# Substitutions in a helical minibinder against a PRELI/MSF1 domain-containing protein

## The tryptophan-centred site

A tryptophan on a target helix, with phenylalanines nearby and an arginine within reach, was the most distinctive feature of this site. The target was the PRELI/MSF1 domain-containing protein from Podoplea, possibly represented by a single domain. The binder was a 64-residue, three-helix minibinder. Structures and effects alike were computed from modelled interfaces; nothing was measured.

Target sequence: MSDMYWKTEHKHNYCWDQVAKGFWKRYPNPNSQHVFSEDIIASNLEGSVLQTKRVIMKTNKLPSWGRHFFSARRVPVIEESFIDASKKEIITYTRNIGLRTFMGTTEKATYLCDKDGNTRVIKEVWIESDIYGFRRAIKKFGVERFKSNSVKATEGFDFVLRELFTGDKLH

Starting binder sequence: NRIEKLLRFLRELLRETRNPRGRRILRELIRAVEELKRTGKMSARIRRMLDEFLADVAMAYMGV

The tryptophan is target Trp65. In the starting model, binder Phe53 packed against it and binder Asp56 formed a hydrogen bond with it, while Asp56 also paired with target Arg145. All substitutions below were made in the binder, each time on the best design so far, called the incumbent.

## The C-terminal loop and the start of helix 1

Trial 1 introduced Gly63Ser in the C-terminal loop. It performed on a par with the incumbent in silico, and the starting design was retained. Gly63 had made a backbone hydrogen bond to target Lys58; Ser63 instead made backbone and side-chain hydrogen bonds to target Glu107. One polar arrangement probably replaced another at little net cost.

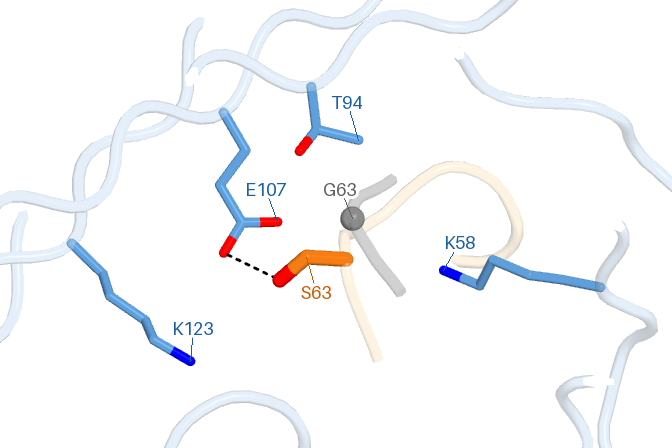
Gly63Ser in trial 1, with the old side chain in gray, the new one in orange and target residues Lys58, Thr94, Glu107 and Lys123 in blue. In every panel, a dashed line is a polar contact in that particular model; the text counts only contacts that most of the models share.

Trial 2 introduced Val64Ile, one residue further along. Again the variant matched the incumbent in silico, which stayed in place. Val64 had packed on target Tyr27 and Ile56, and Ile64 kept both while adding Val35. The larger aliphatic side chain was evidently tolerated, but contacts lost elsewhere, including Phe53 with target Trp65, may have offset its gain.

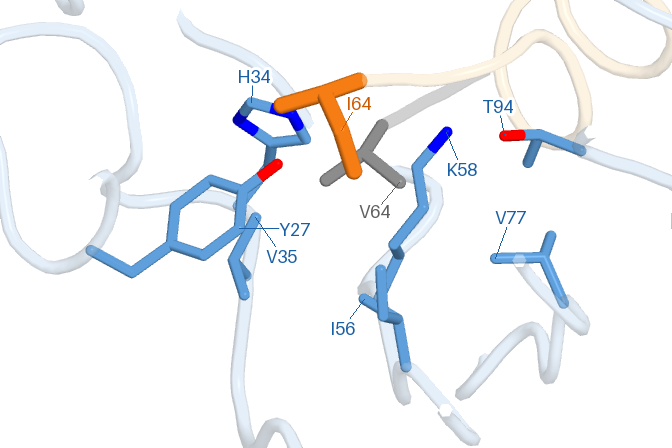
Val64Ile in trial 2, shown with target residues Tyr27, His34, Val35, Ile56, Lys58, Val77 and Thr94.

Trial 3 introduced Lys5Met near the start of helix 1. Its in silico performance was level with the incumbent's, so nothing was carried forward. Lys5 had formed a salt bridge with target Asp130; Met5 gave that up but packed on target Phe102, Asp130 and Ile131. Added nonpolar contact probably compensated for the lost charge pairing.

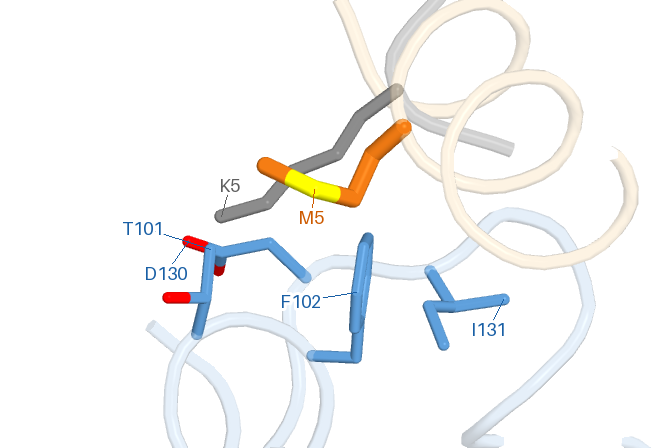
Lys5Met in trial 3, shown with target residues Thr101, Phe102, Asp130 and Ile131.

## Helix 3 opposite Trp65 and Arg145

Trial 4 combined Leu36Ile in helix 2 with Asp56Ile in helix 3. The pair underperformed the incumbent in silico and was dropped. Leu36 had packed on target Tyr132, while Asp56 had packed on Pro63, bonded to Trp65 and paired with Arg145. The model placed neither new side chain reliably. Isoleucine cannot replace the charge of Asp56, a likely contributor to the loss, though the two substitutions were not separated.

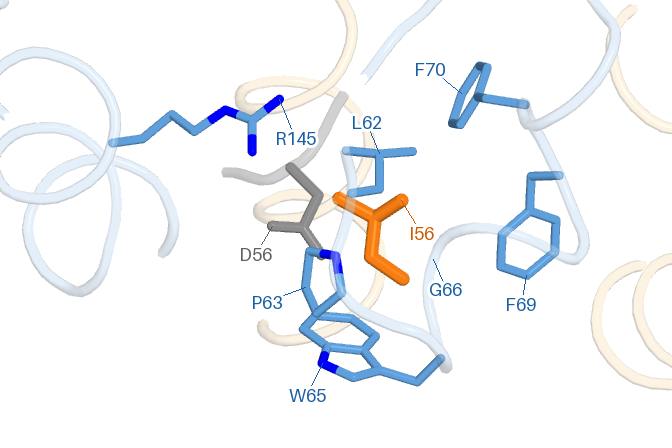
Asp56Ile in trial 4, shown with target residues Leu62, Pro63, Trp65, Gly66, Phe69, Phe70 and Arg145.

Trial 5 combined Arg2Ala, Ile3Arg, Asp51Leu and Asp56Ser. This set also underperformed in silico, leaving the incumbent unchanged. Ala2 kept the backbone hydrogen bond to target Tyr132 but lost packing on Asp130; Arg3 still packed on Tyr132. Leu51 packed on Gly133, Arg136, Ala137 and Phe141, without the former salt bridges to Arg136 and Lys140. Ser56 retained only a hydrogen bond to Arg145 and packing on Leu62. The loss of two acids facing basic target residues plausibly mattered, but no single substitution can be blamed.

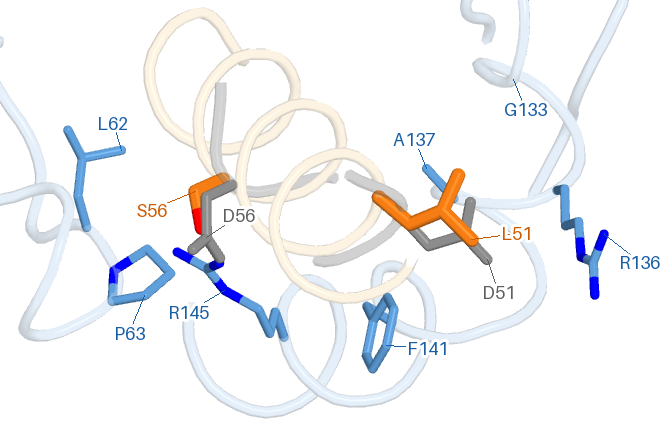
Asp51Leu and Asp56Ser in trial 5, shown with target residues Leu62, Pro63, Gly133, Arg136, Ala137, Phe141 and Arg145.

Trial 6 combined Leu6Phe, Glu16Tyr, Glu52Arg and Asp56Leu. It underperformed by a wide margin in silico, and the incumbent was kept. The original residues had packed on target Ile131 and Tyr132 (Leu6), paired with Arg73 (Glu16), packed on Phe141 with a backbone hydrogen bond to Arg145 (Glu52), and paired with Arg145 (Asp56). None of the replacements had a dependable modelled position. Placing Arg52 near target Arg145 may have introduced charge repulsion, but the four effects remain entangled.

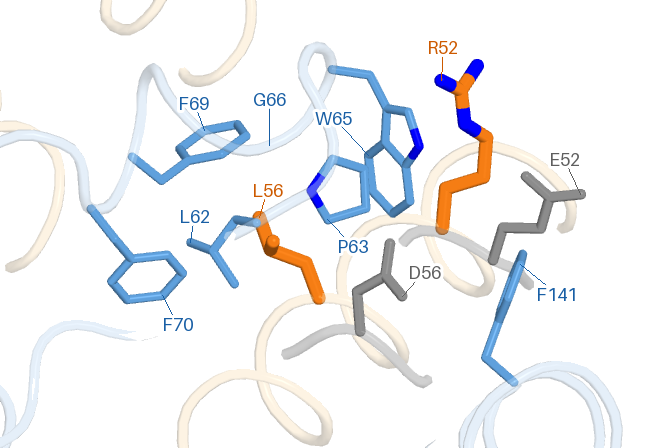
Asp56Leu and Glu52Arg in trial 6, shown with target residues Leu62, Pro63, Trp65, Gly66, Phe69, Phe70 and Phe141.

## Helix 1 along Phe102 and Arg73

Trial 7 combined Phe9Leu and Glu16Gln, both in helix 1. The variant outperformed the incumbent in silico and replaced it. Phe9 had packed only on target Phe102; Leu9 reached Leu99, Phe102 and Ile131. Gln16 had no steady target contact, whereas Glu16 had paired with Arg73. The wider nonpolar contact of Leu9 may explain the gain, although the two substitutions were never tested apart.

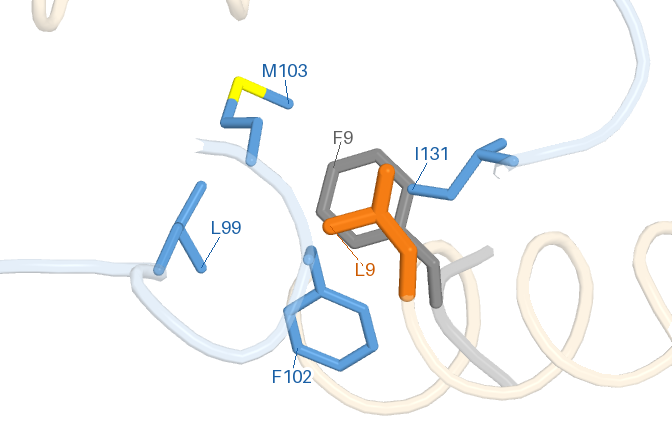
Phe9Leu in trial 7, shown with target residues Leu99, Phe102, Met103 and Ile131.

Trial 8 combined Gln16Glu, restoring the original residue, with Ala60Val in helix 3. It underperformed in silico, so Gln16 and Ala60 remained. Glu16 came only marginally near target Ala72 and did not recover its salt bridge. Val60 still packed on target Asn60, but the backbone hydrogen bond to Lys58 disappeared. The bulkier valine may have disturbed that stretch, though Glu16 could also have contributed.

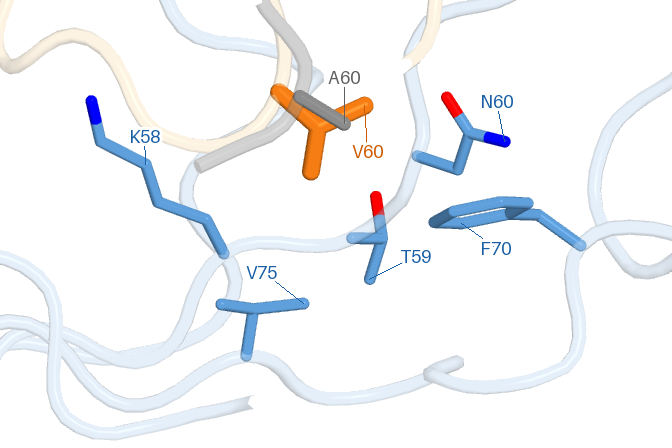
Ala60Val in trial 8, shown with target residues Lys58, Thr59, Asn60, Phe70 and Val75.

Trial 9 combined Arg2Tyr at the start of helix 1 with Asn19Phe in the loop after it. The pair underperformed the incumbent in silico and was not adopted. Tyr2 preserved the contacts of Arg2 with target Asp130 and Tyr132, including the backbone hydrogen bond. Phe19 moved from slight contact with His68 to packing on Ser71. Those local changes do not account for the result; contacts lost in helix 3, among them a backbone hydrogen bond from Tyr61 to target Thr105, offer only a partial clue.

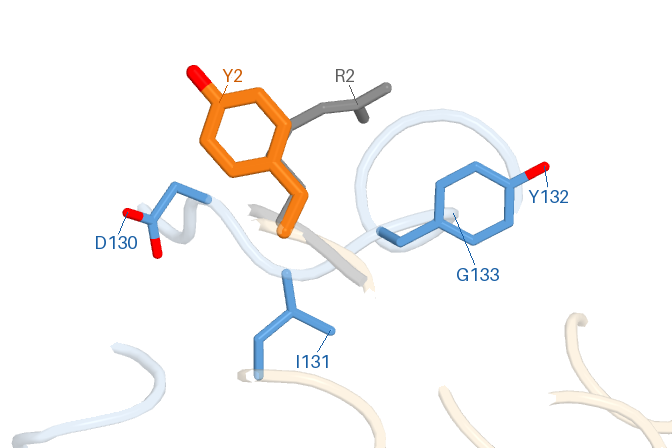
Arg2Tyr in trial 9, shown with target residues Asp130, Ile131, Tyr132 and Gly133.

## The end of helix 3 and its neighbors

Trial 10 introduced Met62Gly alone. It outperformed the incumbent in silico and became the new one. Met62 had packed on target Val125 and Ile127 and made a backbone hydrogen bond to Lys58; Gly62 made only slight contact with Val77, Asn96, Met103, Thr105 and Phe146. Glycine may have relieved crowding, but the listed contacts, mostly losses, do not demonstrate it.

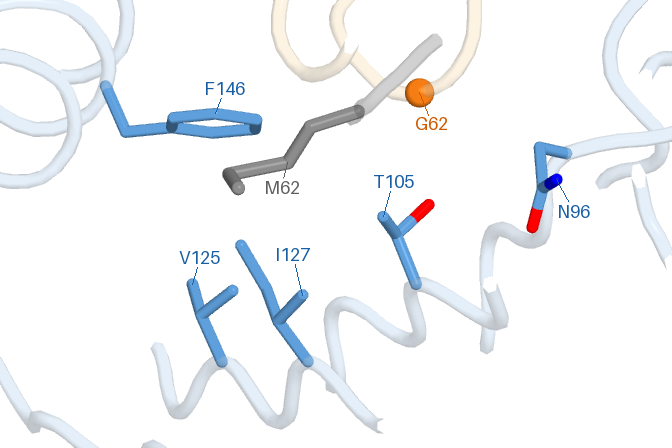
Met62Gly in trial 10, shown with target residues Asn96, Thr105, Val125, Ile127 and Phe146.

Trial 11 combined Glu52Gln and Phe53Ala. In silico it fell far short of the incumbent, which was retained. Glu52 had packed on target Trp65 and Phe141 and made a backbone hydrogen bond to Arg145, while Phe53 had packed on Trp65 and Phe69. Neither replacement was placed with confidence. Alanine offers much less surface to aromatic neighbors, a plausible part of the loss, with the share due to Gln52 unresolved.

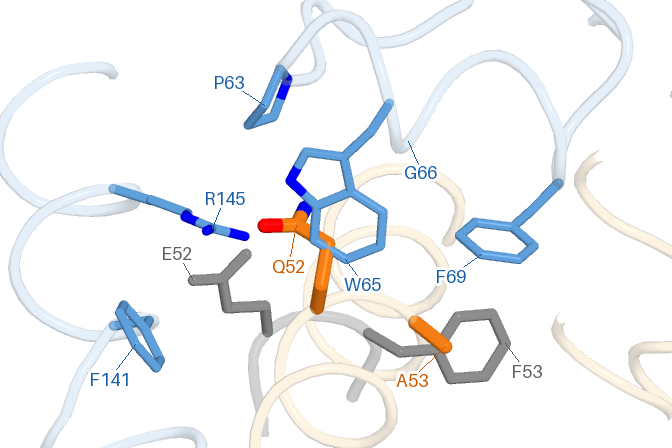
Glu52Gln and Phe53Ala in trial 11, laid onto the earlier design's pose, with target residues Pro63, Trp65, Gly66, Phe69, Phe141 and Arg145.

Trial 12 combined Leu9Tyr, Asn19Trp, Glu52Gln and Gly63Tyr. The set greatly underperformed in silico, and none of it was carried forward. Leu9 had packed on target Leu99, Phe102 and Ile131, Asn19 on His68, and Glu52 on Trp65 and Phe141; Gly63 had bonded through its backbone to Lys58. The new side chains lacked reliable positions. Three bulky aromatics may have been difficult to accommodate, but their effects cannot be divided.

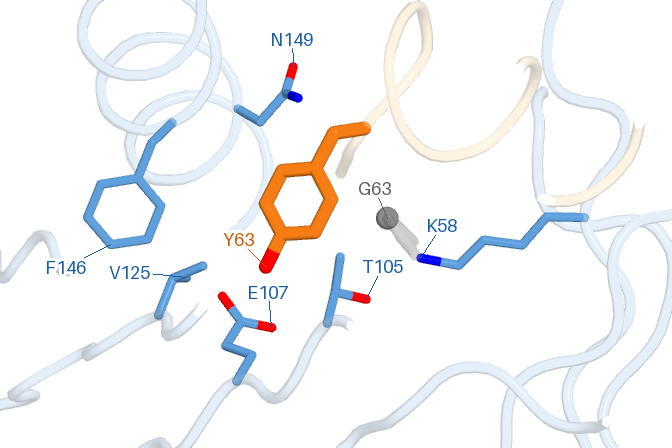
Gly63Tyr in trial 12, shown with target residues Lys58, Thr105, Glu107, Val125, Phe146 and Asn149.

Trial 13 combined Leu6Gln in helix 1 with Ala55Leu in helix 3. It too underperformed by a large margin in silico, leaving the incumbent in place. Leu6 had packed on target Ile131 and Tyr132, and Ala55 on Phe141; the replacements could not be positioned with confidence. A polar side chain at 6 and added bulk at 55 are both plausible liabilities, not separable here.

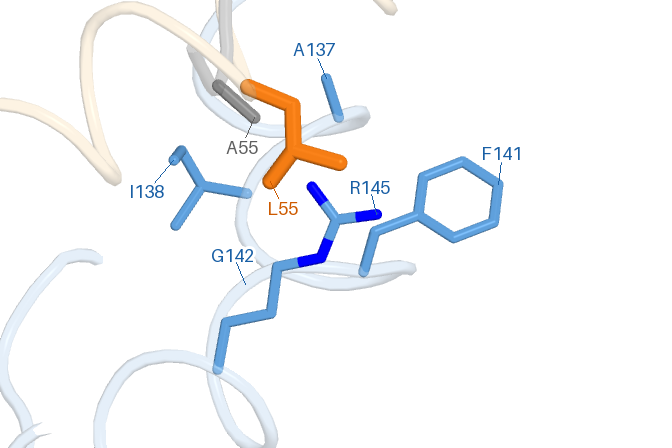
Ala55Leu in trial 13, shown with target residues Ala137, Ile138, Phe141, Gly142 and Arg145.

## Helix 2 and the surrounding contacts

Trial 14 combined Leu13Met, Pro20Arg, Leu26Ile and Gly63Ser. Together they outperformed the incumbent in silico and were all carried forward. Met13 packed on target Phe70, where Leu13 had only grazed Leu99. Ile26 maintained packing on Phe69, and position 20 had no steady target contact before or after. Ser63 kept the backbone hydrogen bond to Lys58 and added packing on Phe146. Better nonpolar contact from Met13 may have helped, but the gain belongs to the set.

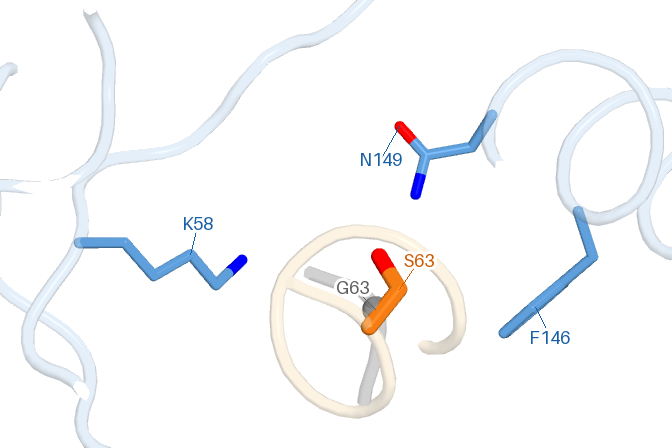
Gly63Ser in trial 14, shown with target residues Lys58, Phe146 and Asn149.

Trial 15 combined Phe53His and Asp56Gln. The variant underperformed heavily in silico and was set aside. Phe53 had packed on target Phe69, and Asp56 had paired with Arg145; neither new side chain was confidently placed. Glutamine is polar but uncharged, so loss of the salt bridge probably contributed, alongside any effect of His53.

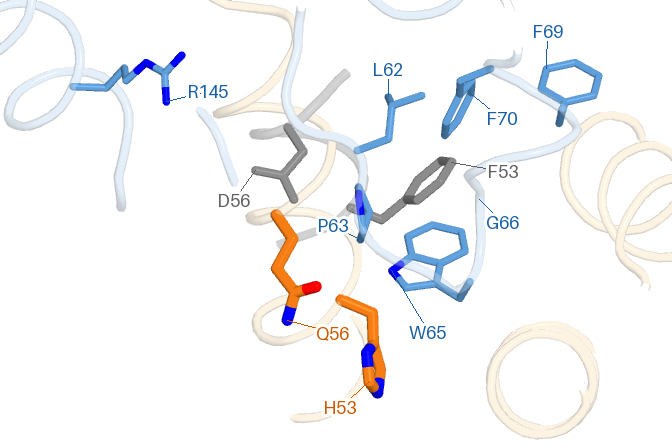
Asp56Gln and Phe53His in trial 15, shown with target residues Leu62, Pro63, Trp65, Gly66, Phe69, Phe70 and Arg145.

Trial 16 combined Arg18His, Arg21Leu, Ile26Met and Tyr61Ile. It underperformed in silico, and the incumbent stood. Position 18 lacked steady target contact throughout. Leu21 lost packing on target His68, and Met26 lost packing on Phe69; both only skimmed Trp65. Ile61 exchanged contacts with Phe70, Val75 and Gly98 for Asn96, Met103 and Thr105, keeping Leu99 and gaining a backbone hydrogen bond to Lys58. Weaker packing around Phe69 may have outweighed these gains, but the cause was not isolated.

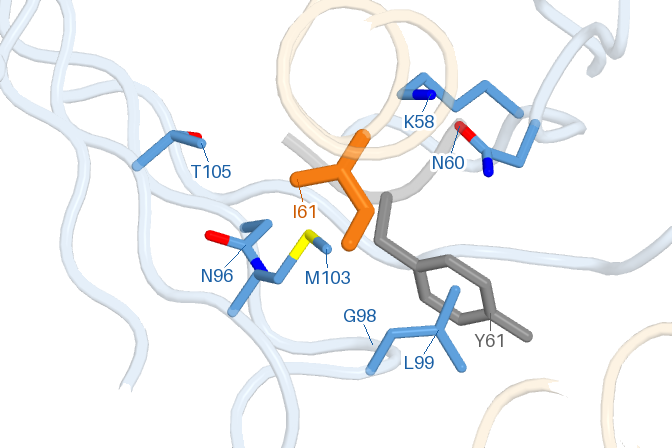
Tyr61Ile in trial 16, shown with target residues Lys58, Asn60, Asn96, Gly98, Leu99, Met103 and Thr105.

Trial 17 introduced Glu12Asp alone. It underperformed by a wide margin in silico, so Glu12 was retained. Glu12 had made only slight contact with target Leu99, whereas Asp12 formed a salt bridge with Arg73. Leu9 lost its packing on Leu99, but the contacts do not explain so large a drop.

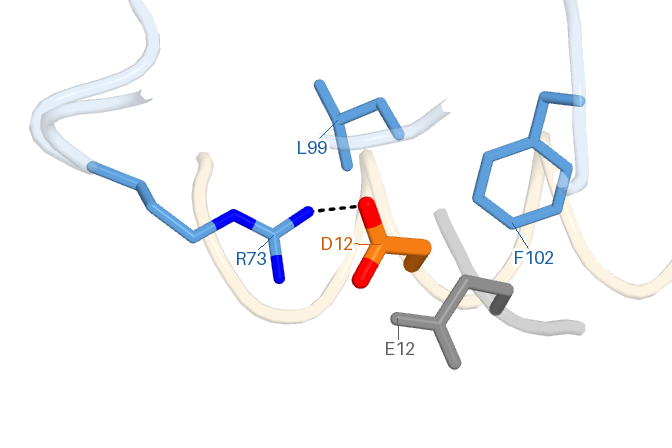
Glu12Asp in trial 17, shown with target residues Arg73, Leu99 and Phe102.

The overall best design was therefore the one formed in trial 14. It outperformed the starting design by a wide margin in silico, and its interface was modelled with confidence.

Final binder sequence: NRIEKLLRLLREMLRQTRNRRGRRIIRELIRAVEELKRTGKMSARIRRMLDEFLADVAMAYGSV

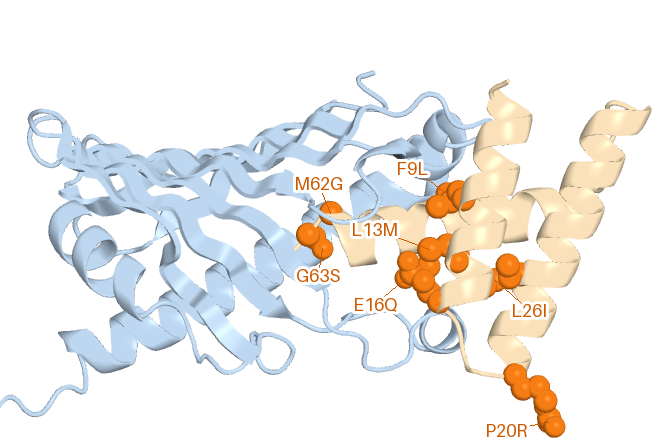
The whole final complex, with the target in pale blue, the binder in pale orange and side chains that differ from the start as orange spheres.

## What this target wants from a binder

The predictions favored an acid at binder position 56 facing target Arg145: isoleucine, serine, leucine and glutamine all accompanied losses, though always with other substitutions. Acidic residues were likewise kept at 51, near Arg136 and Lys140, and at 52, but neither was tested alone.

For the nonpolar surface, the predictions favored leucine at 6 and 9, phenylalanine at 53 and small alanine at 55. Methionine at 13 and isoleucine at 26 belonged to a favorable set. Polar replacements at 6 or 53, and extra bulk at 55, are best avoided, with the caution that each was tested in combination.

Single substitutions gave firmer lessons: glycine was favored over methionine at 62, and glutamate over aspartate at 12, while lysine and methionine were interchangeable at 5, as were valine and isoleucine at 64. Serine at 63 was neutral alone and later part of a favorable set; tyrosine there appeared only in a strongly unfavorable one. A new salt bridge, as at position 12, did not guarantee a better prediction.